The target is an ABM domain-containing protein from Hymenochaetales.

Target sequence: MASTPDAFSNKVILVAQVSAKPGKGDDLQRYLTAIHKFSNSDGEPGCLTFRTSRSGDKFVVFEEYADKAAVAKHFEGEQFKAFVAAAPEIAEGGPTLAYYEEFTSA

Starting minibinder sequence: GEEFEEEIREELREFFLELLDELSGKVSALEAIIQLIFEIGGYKDIEDWEEKLEEFRRMVEGSDEELVDLVMEKLEDFFEDIEERRREEEEEEQ

Computed backbone of the complex, before any changes:
Amino acid sequence: MASTPDAFSNKVILVAQVSAKPGKGDDLQRYLTAIHKFSNSDGEPGCLTFRTSRSGDKFVVFEEYADKAAVAKHFEGEQFKAFVAAAPEIAEGGPTLAYYEEFTSA
Amino acid sequence: GEEFEEEIREELREFFLELLDELSGKVSALEAIIQLIFEIGGYKDIEDWEEKLEEFRRMVEGSDEELVDLVMEKLEDFFEDIEERRREEEEEEQ
């Protein structure tokens, strides 16, 4: 798939989208909040940006990682795995994960 | 029955979480397992899971081929076992 970061050699931007099942929006938000807290802590230094947002039952997370290895480390995190384990009960379908390689003026 | 279906869902969850713990450093493989976990509730019949397994293979194309083949073999064996157990369950209920 052309959007996968496996060939990236620089910082990785990940735009994640997920929808909650009816009535499960607050539950999904609590899981994302736990990930937000961990990913912005010293426990995940490879996560440079982790910004969560919500519109009704729809969630968008804008993420930035030092490299593709940091993305993999994020997916292996305990808070993220707790969310994944709960997802069949609270998420509507699979998440959309879109990867971009950062470009800058410098 | 209901107990059987719940047992299957729990077995699927444990299986995929173990795979997620064993996979390392391969974003495409990790994402593919994540997608499968999100869609566990969508399991209905053999035709549906065969389509999902083919999508998984496409997502991980170009990753560690030995690991991908092992995961695919385990998934196929697991779903075949589920289908056989479902048929046995239906026969006992008749």

Every structure and outcome here is a computed prediction, and none has been tested by experiment.

Round 1. Is the L30I/F38G/E83D variant predicted to bind the target more strongly than the starting design?

Result: No, it appears to bind far more weakly, and no reliable pose emerges. In the starting design, binder Leu30 rests against target Ala72, Phe75 and Glu76, while binder Phe38 covers a largely nonpolar patch including target Phe83, Val84, Ala87 and Pro95. Binder Glu83 has no steady contact. Losing the large ring is a plausible cause, though this round cannot separate the edits. The starting design remains the incumbent.

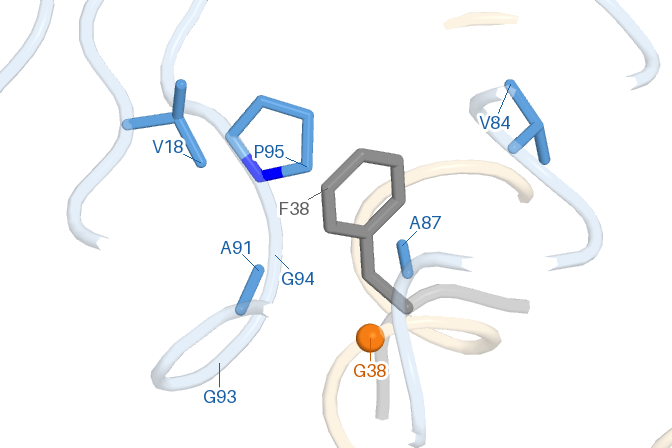
F38G near target Val84, Ala87 and Pro95, with the old side chain gray, the new one orange and target residues blue. The close-ups each come from a single predicted structure, whose polar contacts are dashed; the text goes by what most predictions agree on, which may be fewer bonds.

Round 2. Is the F38G variant expected to bind the target worse?

Result: Yes, far worse, again without a dependable pose. Glycine has no side chain to cover the patch that binder Phe38 occupies, so this design seems to rely on burying the ring there. The edit is enough by itself to account for round 1, leaving the effects of L30I and E83D unknown.

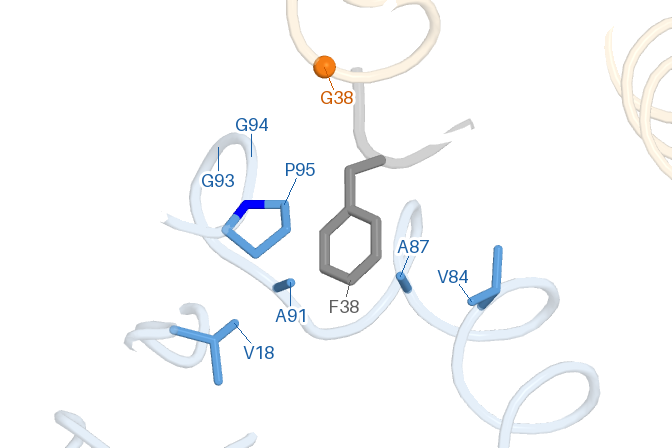
F38G laid onto the earlier design's pose, near target Val84, Ala87 and Pro95.

Round 3. Predict the direction in which F16Y/E31T/K52D shifts affinity for the target.

Result: Upward; predicted affinity rises, and this variant becomes the incumbent. Binder Glu31 lies against target Leu97 and Tyr99 and hydrogen-bonds to the latter. Threonine keeps that bond and the Leu97 contact with a compact, uncharged side chain, which may suit this nonpolar strand surface. Elsewhere, binder Phe38 reaches target Val18, and binder Glu39 bonds to the backbone of target Gly94. Binder positions 16 and 52 make no steady contact before or after, but no edit can be credited alone.

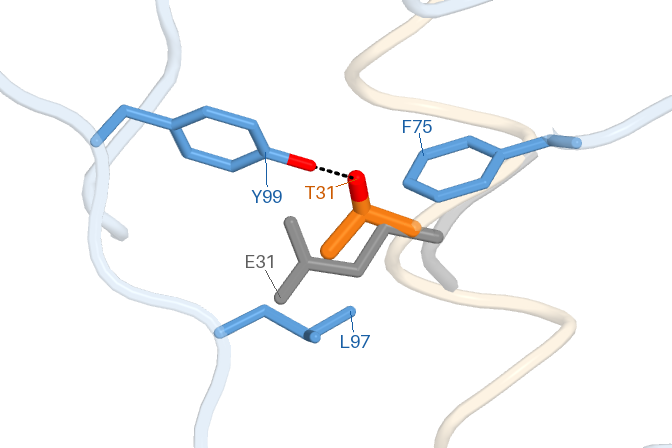
E31T beside target Phe75, Leu97 and Tyr99.

Round 4. Is the Q35E variant predicted to bind the target more strongly?

Result: No, it appears comparable, so the incumbent stays. Glutamine and glutamate have nearly the same shape, and either one at binder position 35 leans on target Pro95. Binder Ser28 gains a hydrogen bond to target Asp6, while binder Arg13 loses touch with target Pro88. The added charge seems tolerated here.

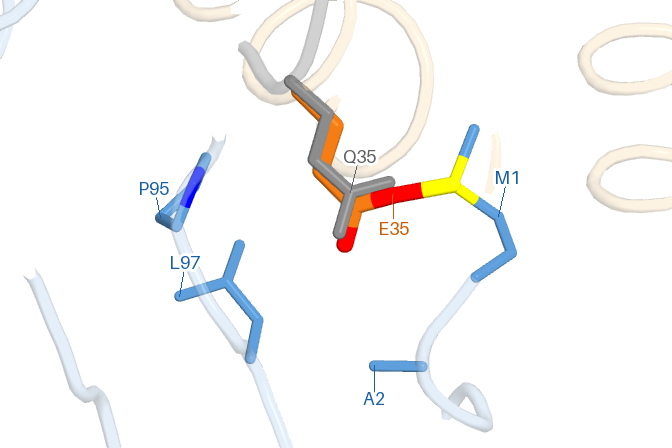
Q35E near target Met1, Ala2, Pro95 and Leu97.

Round 5. Is the L17E variant expected to bind the target worse?

Result: No, far better in the prediction, and it takes over as the incumbent. Binder Leu17 touches target Ala85, whereas Glu17 lies along target Lys81 and forms a salt bridge with it. The first helix appears to resettle: binder Arg9 gains target Ala85 and Ala86, binder Arg13 leaves target Pro88 and Glu89, and binder Asp21 gives up its own bridge to Lys81. The new pairing and placement probably outweigh the like charges that now approach, binder Glu17 near target Glu78 and binder Glu5 near target Glu89.

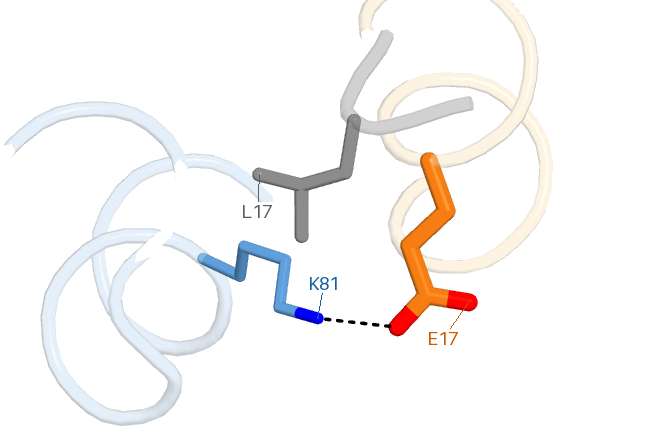
L17E beside target Lys81, with the old binder laid onto the new pose.

Round 6. Predict the direction in which R9H/A32I/Q35W shifts affinity for the target.

Result: Steeply downward; affinity likely drops, and no trustworthy pose is found. In the incumbent, binder Arg9 bridges to target Glu89, and binder Gln35 hydrogen-bonds to the backbone of target Pro95. Histidine is shorter than arginine and mostly neutral, while tryptophan may crowd the site that glutamine fits. Binder Ala32 has no steady contact to lose. Any of the edits could contribute.

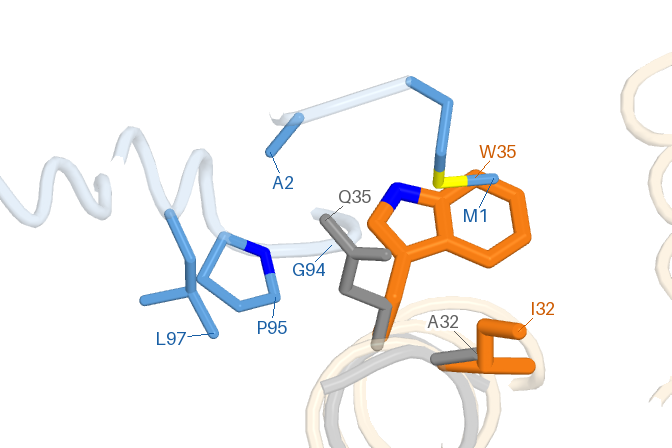
Q35W and A32I near target Ala2, Gly94, Pro95 and Leu97.

Round 7. Is the R9V/E17Q/L30D variant predicted to bind the target more strongly?

Result: No, it appears to bind far more weakly, and in a different pose. Binder Val9 loses arginine's hold on target Ala85, Ala86 and Glu89. Binder Gln17 touches target Ala85 instead of bridging to target Lys81, and binder Asp30 loses leucine's contact with target Phe75. Removing charge pairs while putting an acid by an aromatic ring probably compounds the damage.

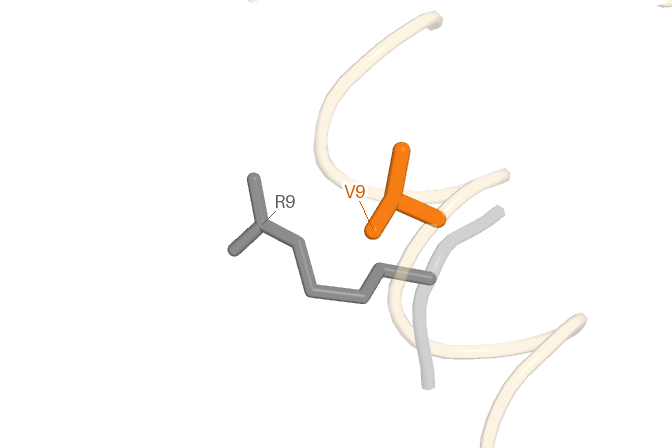
R9V with the old binder laid onto the new pose and no target residue close enough to be drawn.

Round 8. Is the F38G/E39A/G42S variant expected to bind the target worse?

Result: No, it is predicted to bind better and becomes the incumbent. Binder Gly38 and Ala39 only graze the target loop around Gly93 and Gly94, giving up the ring's packing and the glutamate's hydrogen bond. In exchange, binder Ser42 bonds to the backbone of target Gly93, the backbone of binder Gly41 bonds to target Lys21, and binder Gln35 switches from the backbone of target Pro95 to that of Leu97. Binder Arg86 also nears the like charge of Lys21.

Smaller side chains may let the second helix settle closer. F38G is heavily penalized in round 2, so its effect evidently depends on the accompanying edits, those adopted since, or both.

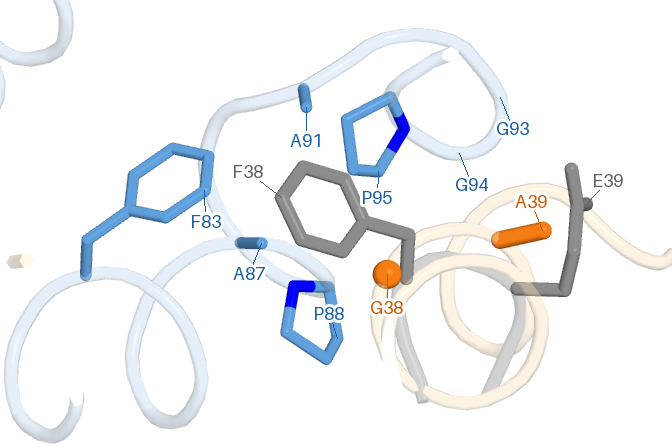
F38G and E39A near target Ala87, Pro88, Gly93, Gly94 and Pro95.

Round 9. Predict the direction in which Y16E shifts affinity for the target.

Result: Sharply downward; predicted affinity falls, with no credible pose. Binder Tyr16, which has no steady contact when first introduced, by now nestles against target Phe80, Lys81 and Val84 and hydrogen-bonds to the backbone of target Phe75. Glutamate removes the ring and its hydroxyl, and probably pays heavily for putting a charge in this largely nonpolar site.

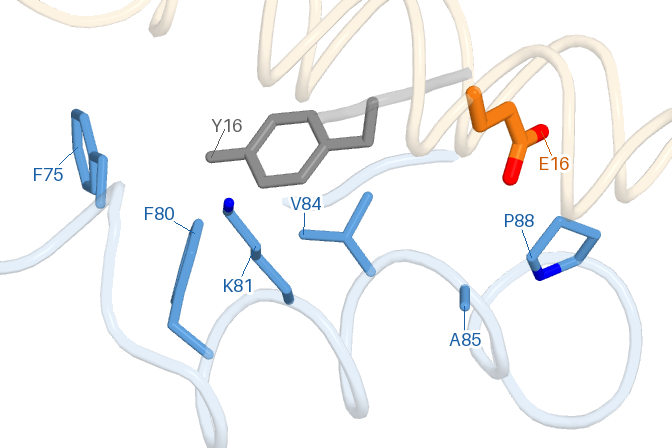
Y16E among target Phe75, Phe80, Lys81 and Val84.

Round 10. Is the G1S/R13H/L23I variant predicted to bind the target more strongly?

Result: No, it appears to bind more weakly. Binder Arg13 now forms a salt bridge with target Glu78 and lies against target Lys81; histidine keeps only the Lys81 contact. Binder Val27 also loses target Lys68, while binder Glu55 gains target Met1. Since binder positions 1 and 23 have no steady contact either way, the missing bridge is the likeliest explanation, though it is not tested alone.

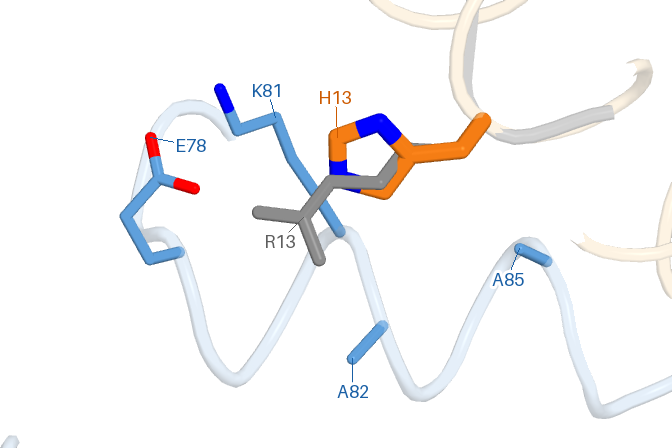
R13H near target Glu78, Lys81, Ala82 and Ala85.

Round 11. Is the Y16P/L20E/G38S variant expected to bind the target worse?

Result: Yes, far worse, and the model settles on no reliable pose. Proline removes the contacts of binder Tyr16 and tends to disrupt a helix. Binder Leu20 sits against target Phe75, Glu76 and Lys81, where glutamate would bring a charge beside both a ring and another acid. Serine adds bulk at binder Gly38, close to the target loop. The individual costs cannot be separated.

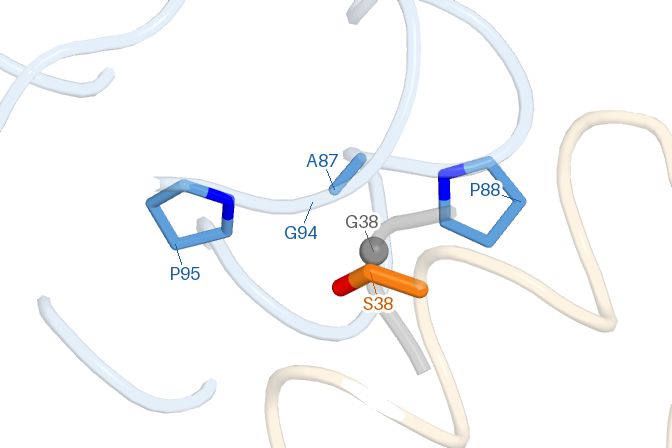
G38S near target Ala87, Pro88, Gly94 and Pro95.

Round 12. Predict the direction in which Y16M/L20Y/A39E shifts affinity for the target.

Result: Downward; affinity likely drops by a wide margin. Binder Met16 touches target Lys81, Val84 and Ala85, but lacks tyrosine's contact with Phe80 and its bond to Phe75. Binder Tyr20 keeps only target Lys81 from leucine's site, and binder Arg13 loses its bridge to target Glu78. Binder Glu39 regains the backbone of target Gly94, and other backbone bonds appear, but these apparently cannot make up for a poorer fit along the first helix.

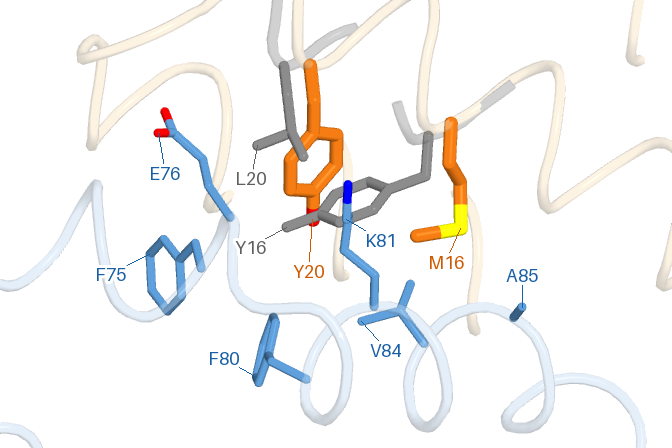
L20Y and Y16M near target Phe75, Glu76, Phe80, Lys81 and Val84.

Round 13. Is the L20Q/T31N/I34F variant predicted to bind the target more strongly?

Result: No, it appears to bind far more weakly, with no convincing pose. Binder Ile34 fits among target Phe75, Phe80, Val84 and Leu97, where phenylalanine may be too large. Polar amides also replace the nonpolar surface that binder Leu20 offers to target Phe75 and binder Thr31 offers to target Leu97 and Tyr99. Each edit could plausibly disturb this central packing.

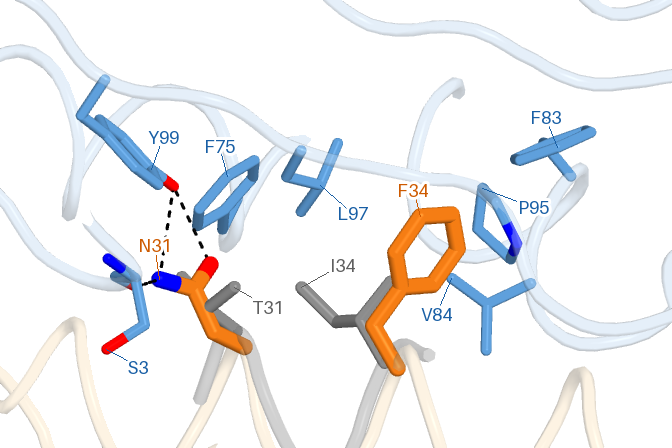
I34F and T31N near target Phe75, Val84, Leu97 and Tyr99.

Round 14. Is the F4K/Y16L/T31M variant expected to bind the target worse?

Result: Yes, far worse, and its placement on the target is uncertain. Leucine cannot reproduce the bond from binder Tyr16 to the backbone of target Phe75, and methionine lacks the hydroxyl with which binder Thr31 bonds to target Tyr99. Binder Phe4 has no steady contact. The combined result suggests that nonpolar bulk alone is not enough at these sites.

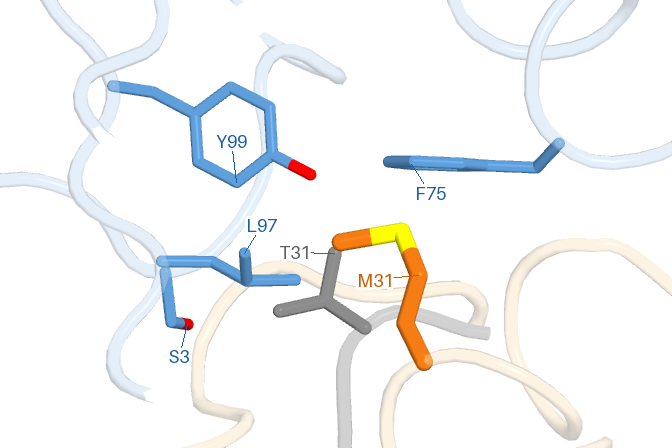
T31M near target Ser3, Phe75, Leu97 and Tyr99.

Round 15. Predict the direction in which G1R/F4Y/Q35L shifts affinity for the target.

Result: Downward; predicted affinity drops a long way. Binder Gln35 hydrogen-bonds to the backbone of target Leu97, whereas leucine merely brushes target Ala2, Pro95 and Thr96. Binder positions 1 and 4 remain without steady contact, and binder Arg86 moves away from target Lys21. Leaving the strand's backbone without a polar partner is the most visible cost, though it may not explain the whole drop.

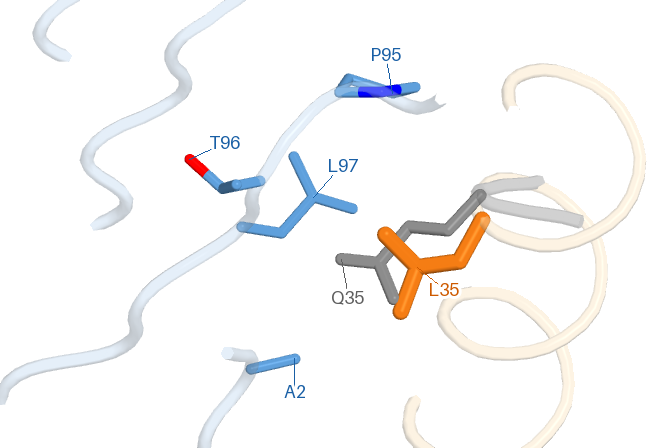
Q35L beside target Ala2, Pro95, Thr96 and Leu97.

Round 16. Is the G25Y/S28Y/G41Y variant predicted to bind the target more strongly?

Result: No, it appears to bind far more weakly, and no dependable pose remains. These are all small binder residues near the target: Gly25 skims target Ala72, Ser28 touches target Thr4, and Gly41 bonds through its backbone to target Lys21. Tyrosine probably lacks room at one or more of them, and replacing glycine may also strain the backbone.

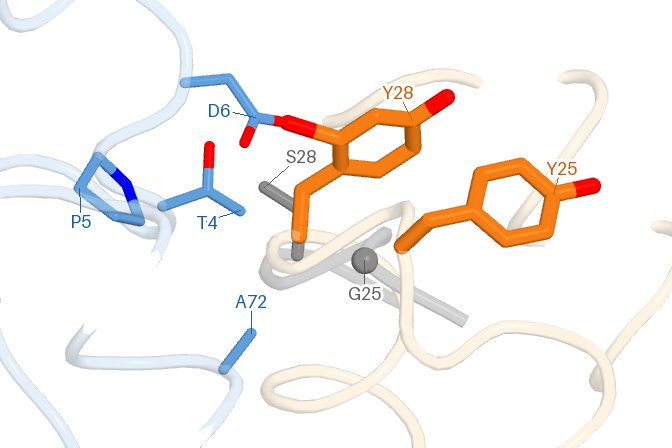
S28Y and G25Y near target Thr4, Pro5, Asp6 and Ala72.

Round 17. Is the E3D/Q35E/G41S variant expected to bind the target worse?

Result: Yes, it is predicted to be worse. Binder Glu35 keeps the bond to the backbone of target Leu97, and binder position 3 has no steady contact either way. Binder Ser41 bonds to target Lys21 and the backbone of Pro88, but binder Ser42 loses target Gly93 and binder Arg13 no longer rests on target Lys81. Q35E is neutral in round 4, which casts some suspicion on G41S, although the background has since changed.

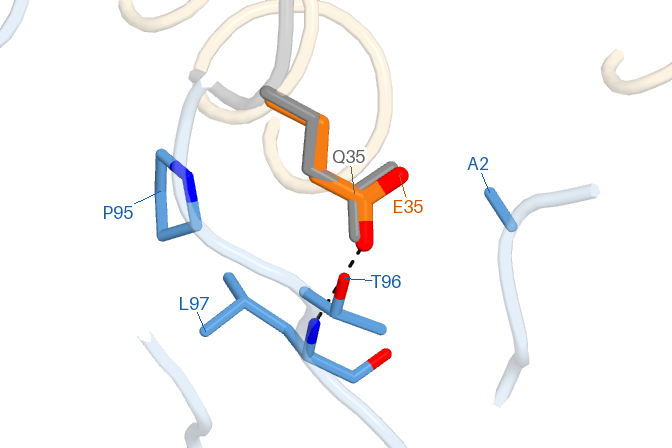
Q35E beside target Ala2, Pro95, Thr96 and Leu97.

Round 18. Predict the direction in which T31D shifts affinity for the target.

Result: Steeply downward; affinity likely drops, and no reliable pose is obtained. Binder Thr31 offers target Leu97 and Tyr99 both a nonpolar surface and a hydrogen-bonding group. Charge alone is an incomplete explanation, since the starting design holds glutamate here. Aspartate, being shorter, may force its charge against the nonpolar surface, where glutamate can lay down a longer carbon stem.

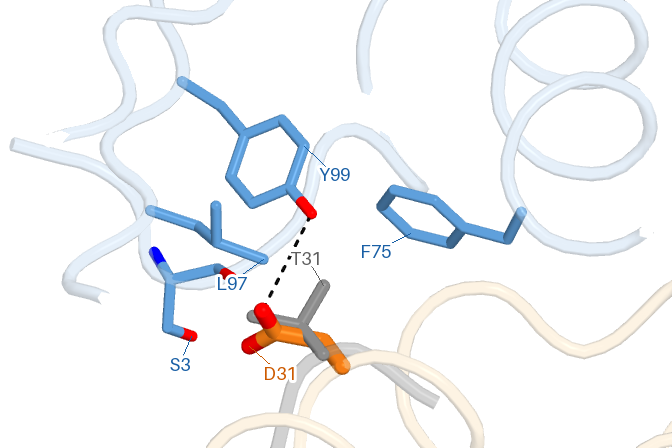
T31D near target Ser3, Phe75, Leu97 and Tyr99.

Round 19. Is the L20W variant predicted to bind the target more strongly?

Result: No, it appears to bind more weakly. Binder Trp20 keeps leucine's contacts with target Phe75 and Glu76, and both touches target Ala72 and bonds to its backbone, but it loses target Lys81. The added bond brings no net gain, perhaps because leucine's size and shape fit this site better.

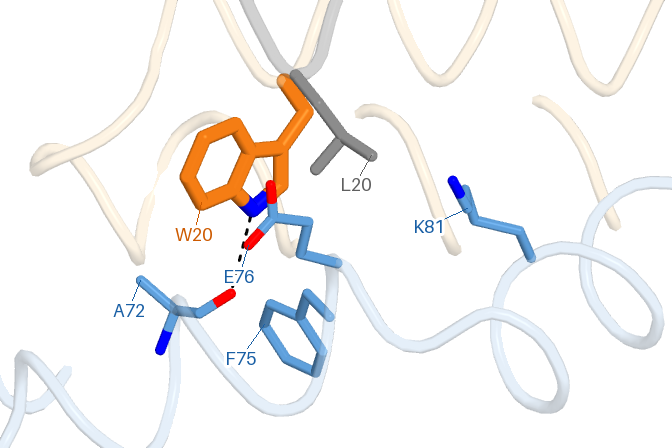
L20W among target Ala72, Phe75, Glu76 and Lys81.

The best design overall is the incumbent from round 8, which carries F16Y/L17E/E31T/F38G/E39A/G42S/K52D. It has a confidently modelled interface and is predicted to bind far better than the starting design.

Final sequence: GEEFEEEIREELREFYEELLDELSGKVSALTAIIQLIGAIGSYKDIEDWEEDLEEFRRMVEGSDEELVDLVMEKLEDFFEDIEERRREEEEEEQ

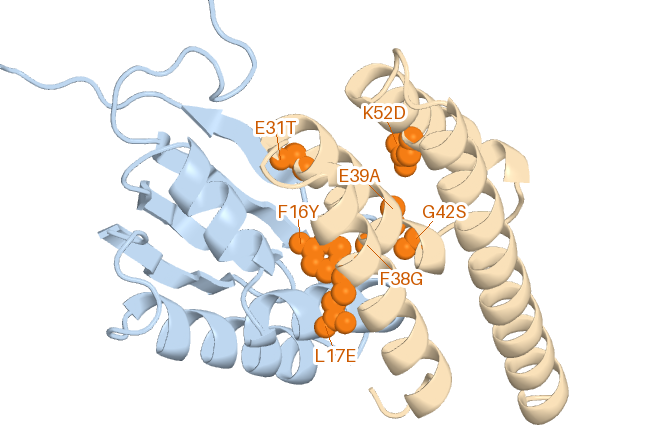
The whole final complex, with the target pale blue, the binder pale orange and the side chains that differ from the start shown as orange spheres.

The predictions favor a binder that covers target Phe75, Phe80, Val84, Leu97 and Tyr99 with closely fitting side chains. Binder Tyr16 supplies a ring and a backbone-seeking hydroxyl, Leu20 a medium aliphatic group, and Thr31 both packing and a hydrogen bond; single edits support each choice. Binder Val27, Leu30, Ile34 and Ile37 extend the nonpolar surface, although none is tested alone.

Around that core, the predictions favor an acid at binder position 17 for target Lys81 and, less certainly, arginines at 9 and 13 for target Glu89 and Glu78. Binder position 35 seems to want a polar group for the backbone of target Leu97. Small binder residues at 38, 39, 41 and 42 suit the target loop around Gly93 as a set, but removing Phe38 alone from the starting design is strongly disfavored.

The changes to avoid are glutamate at binder position 16, aspartate at 31 and tryptophan at 20. Combined edits also warn against bulk at 25, 28, 34 and 41, polar residues at 20 and 30, and swapping a hydrogen-bonding side chain for a purely nonpolar one at 16, 31 or 35.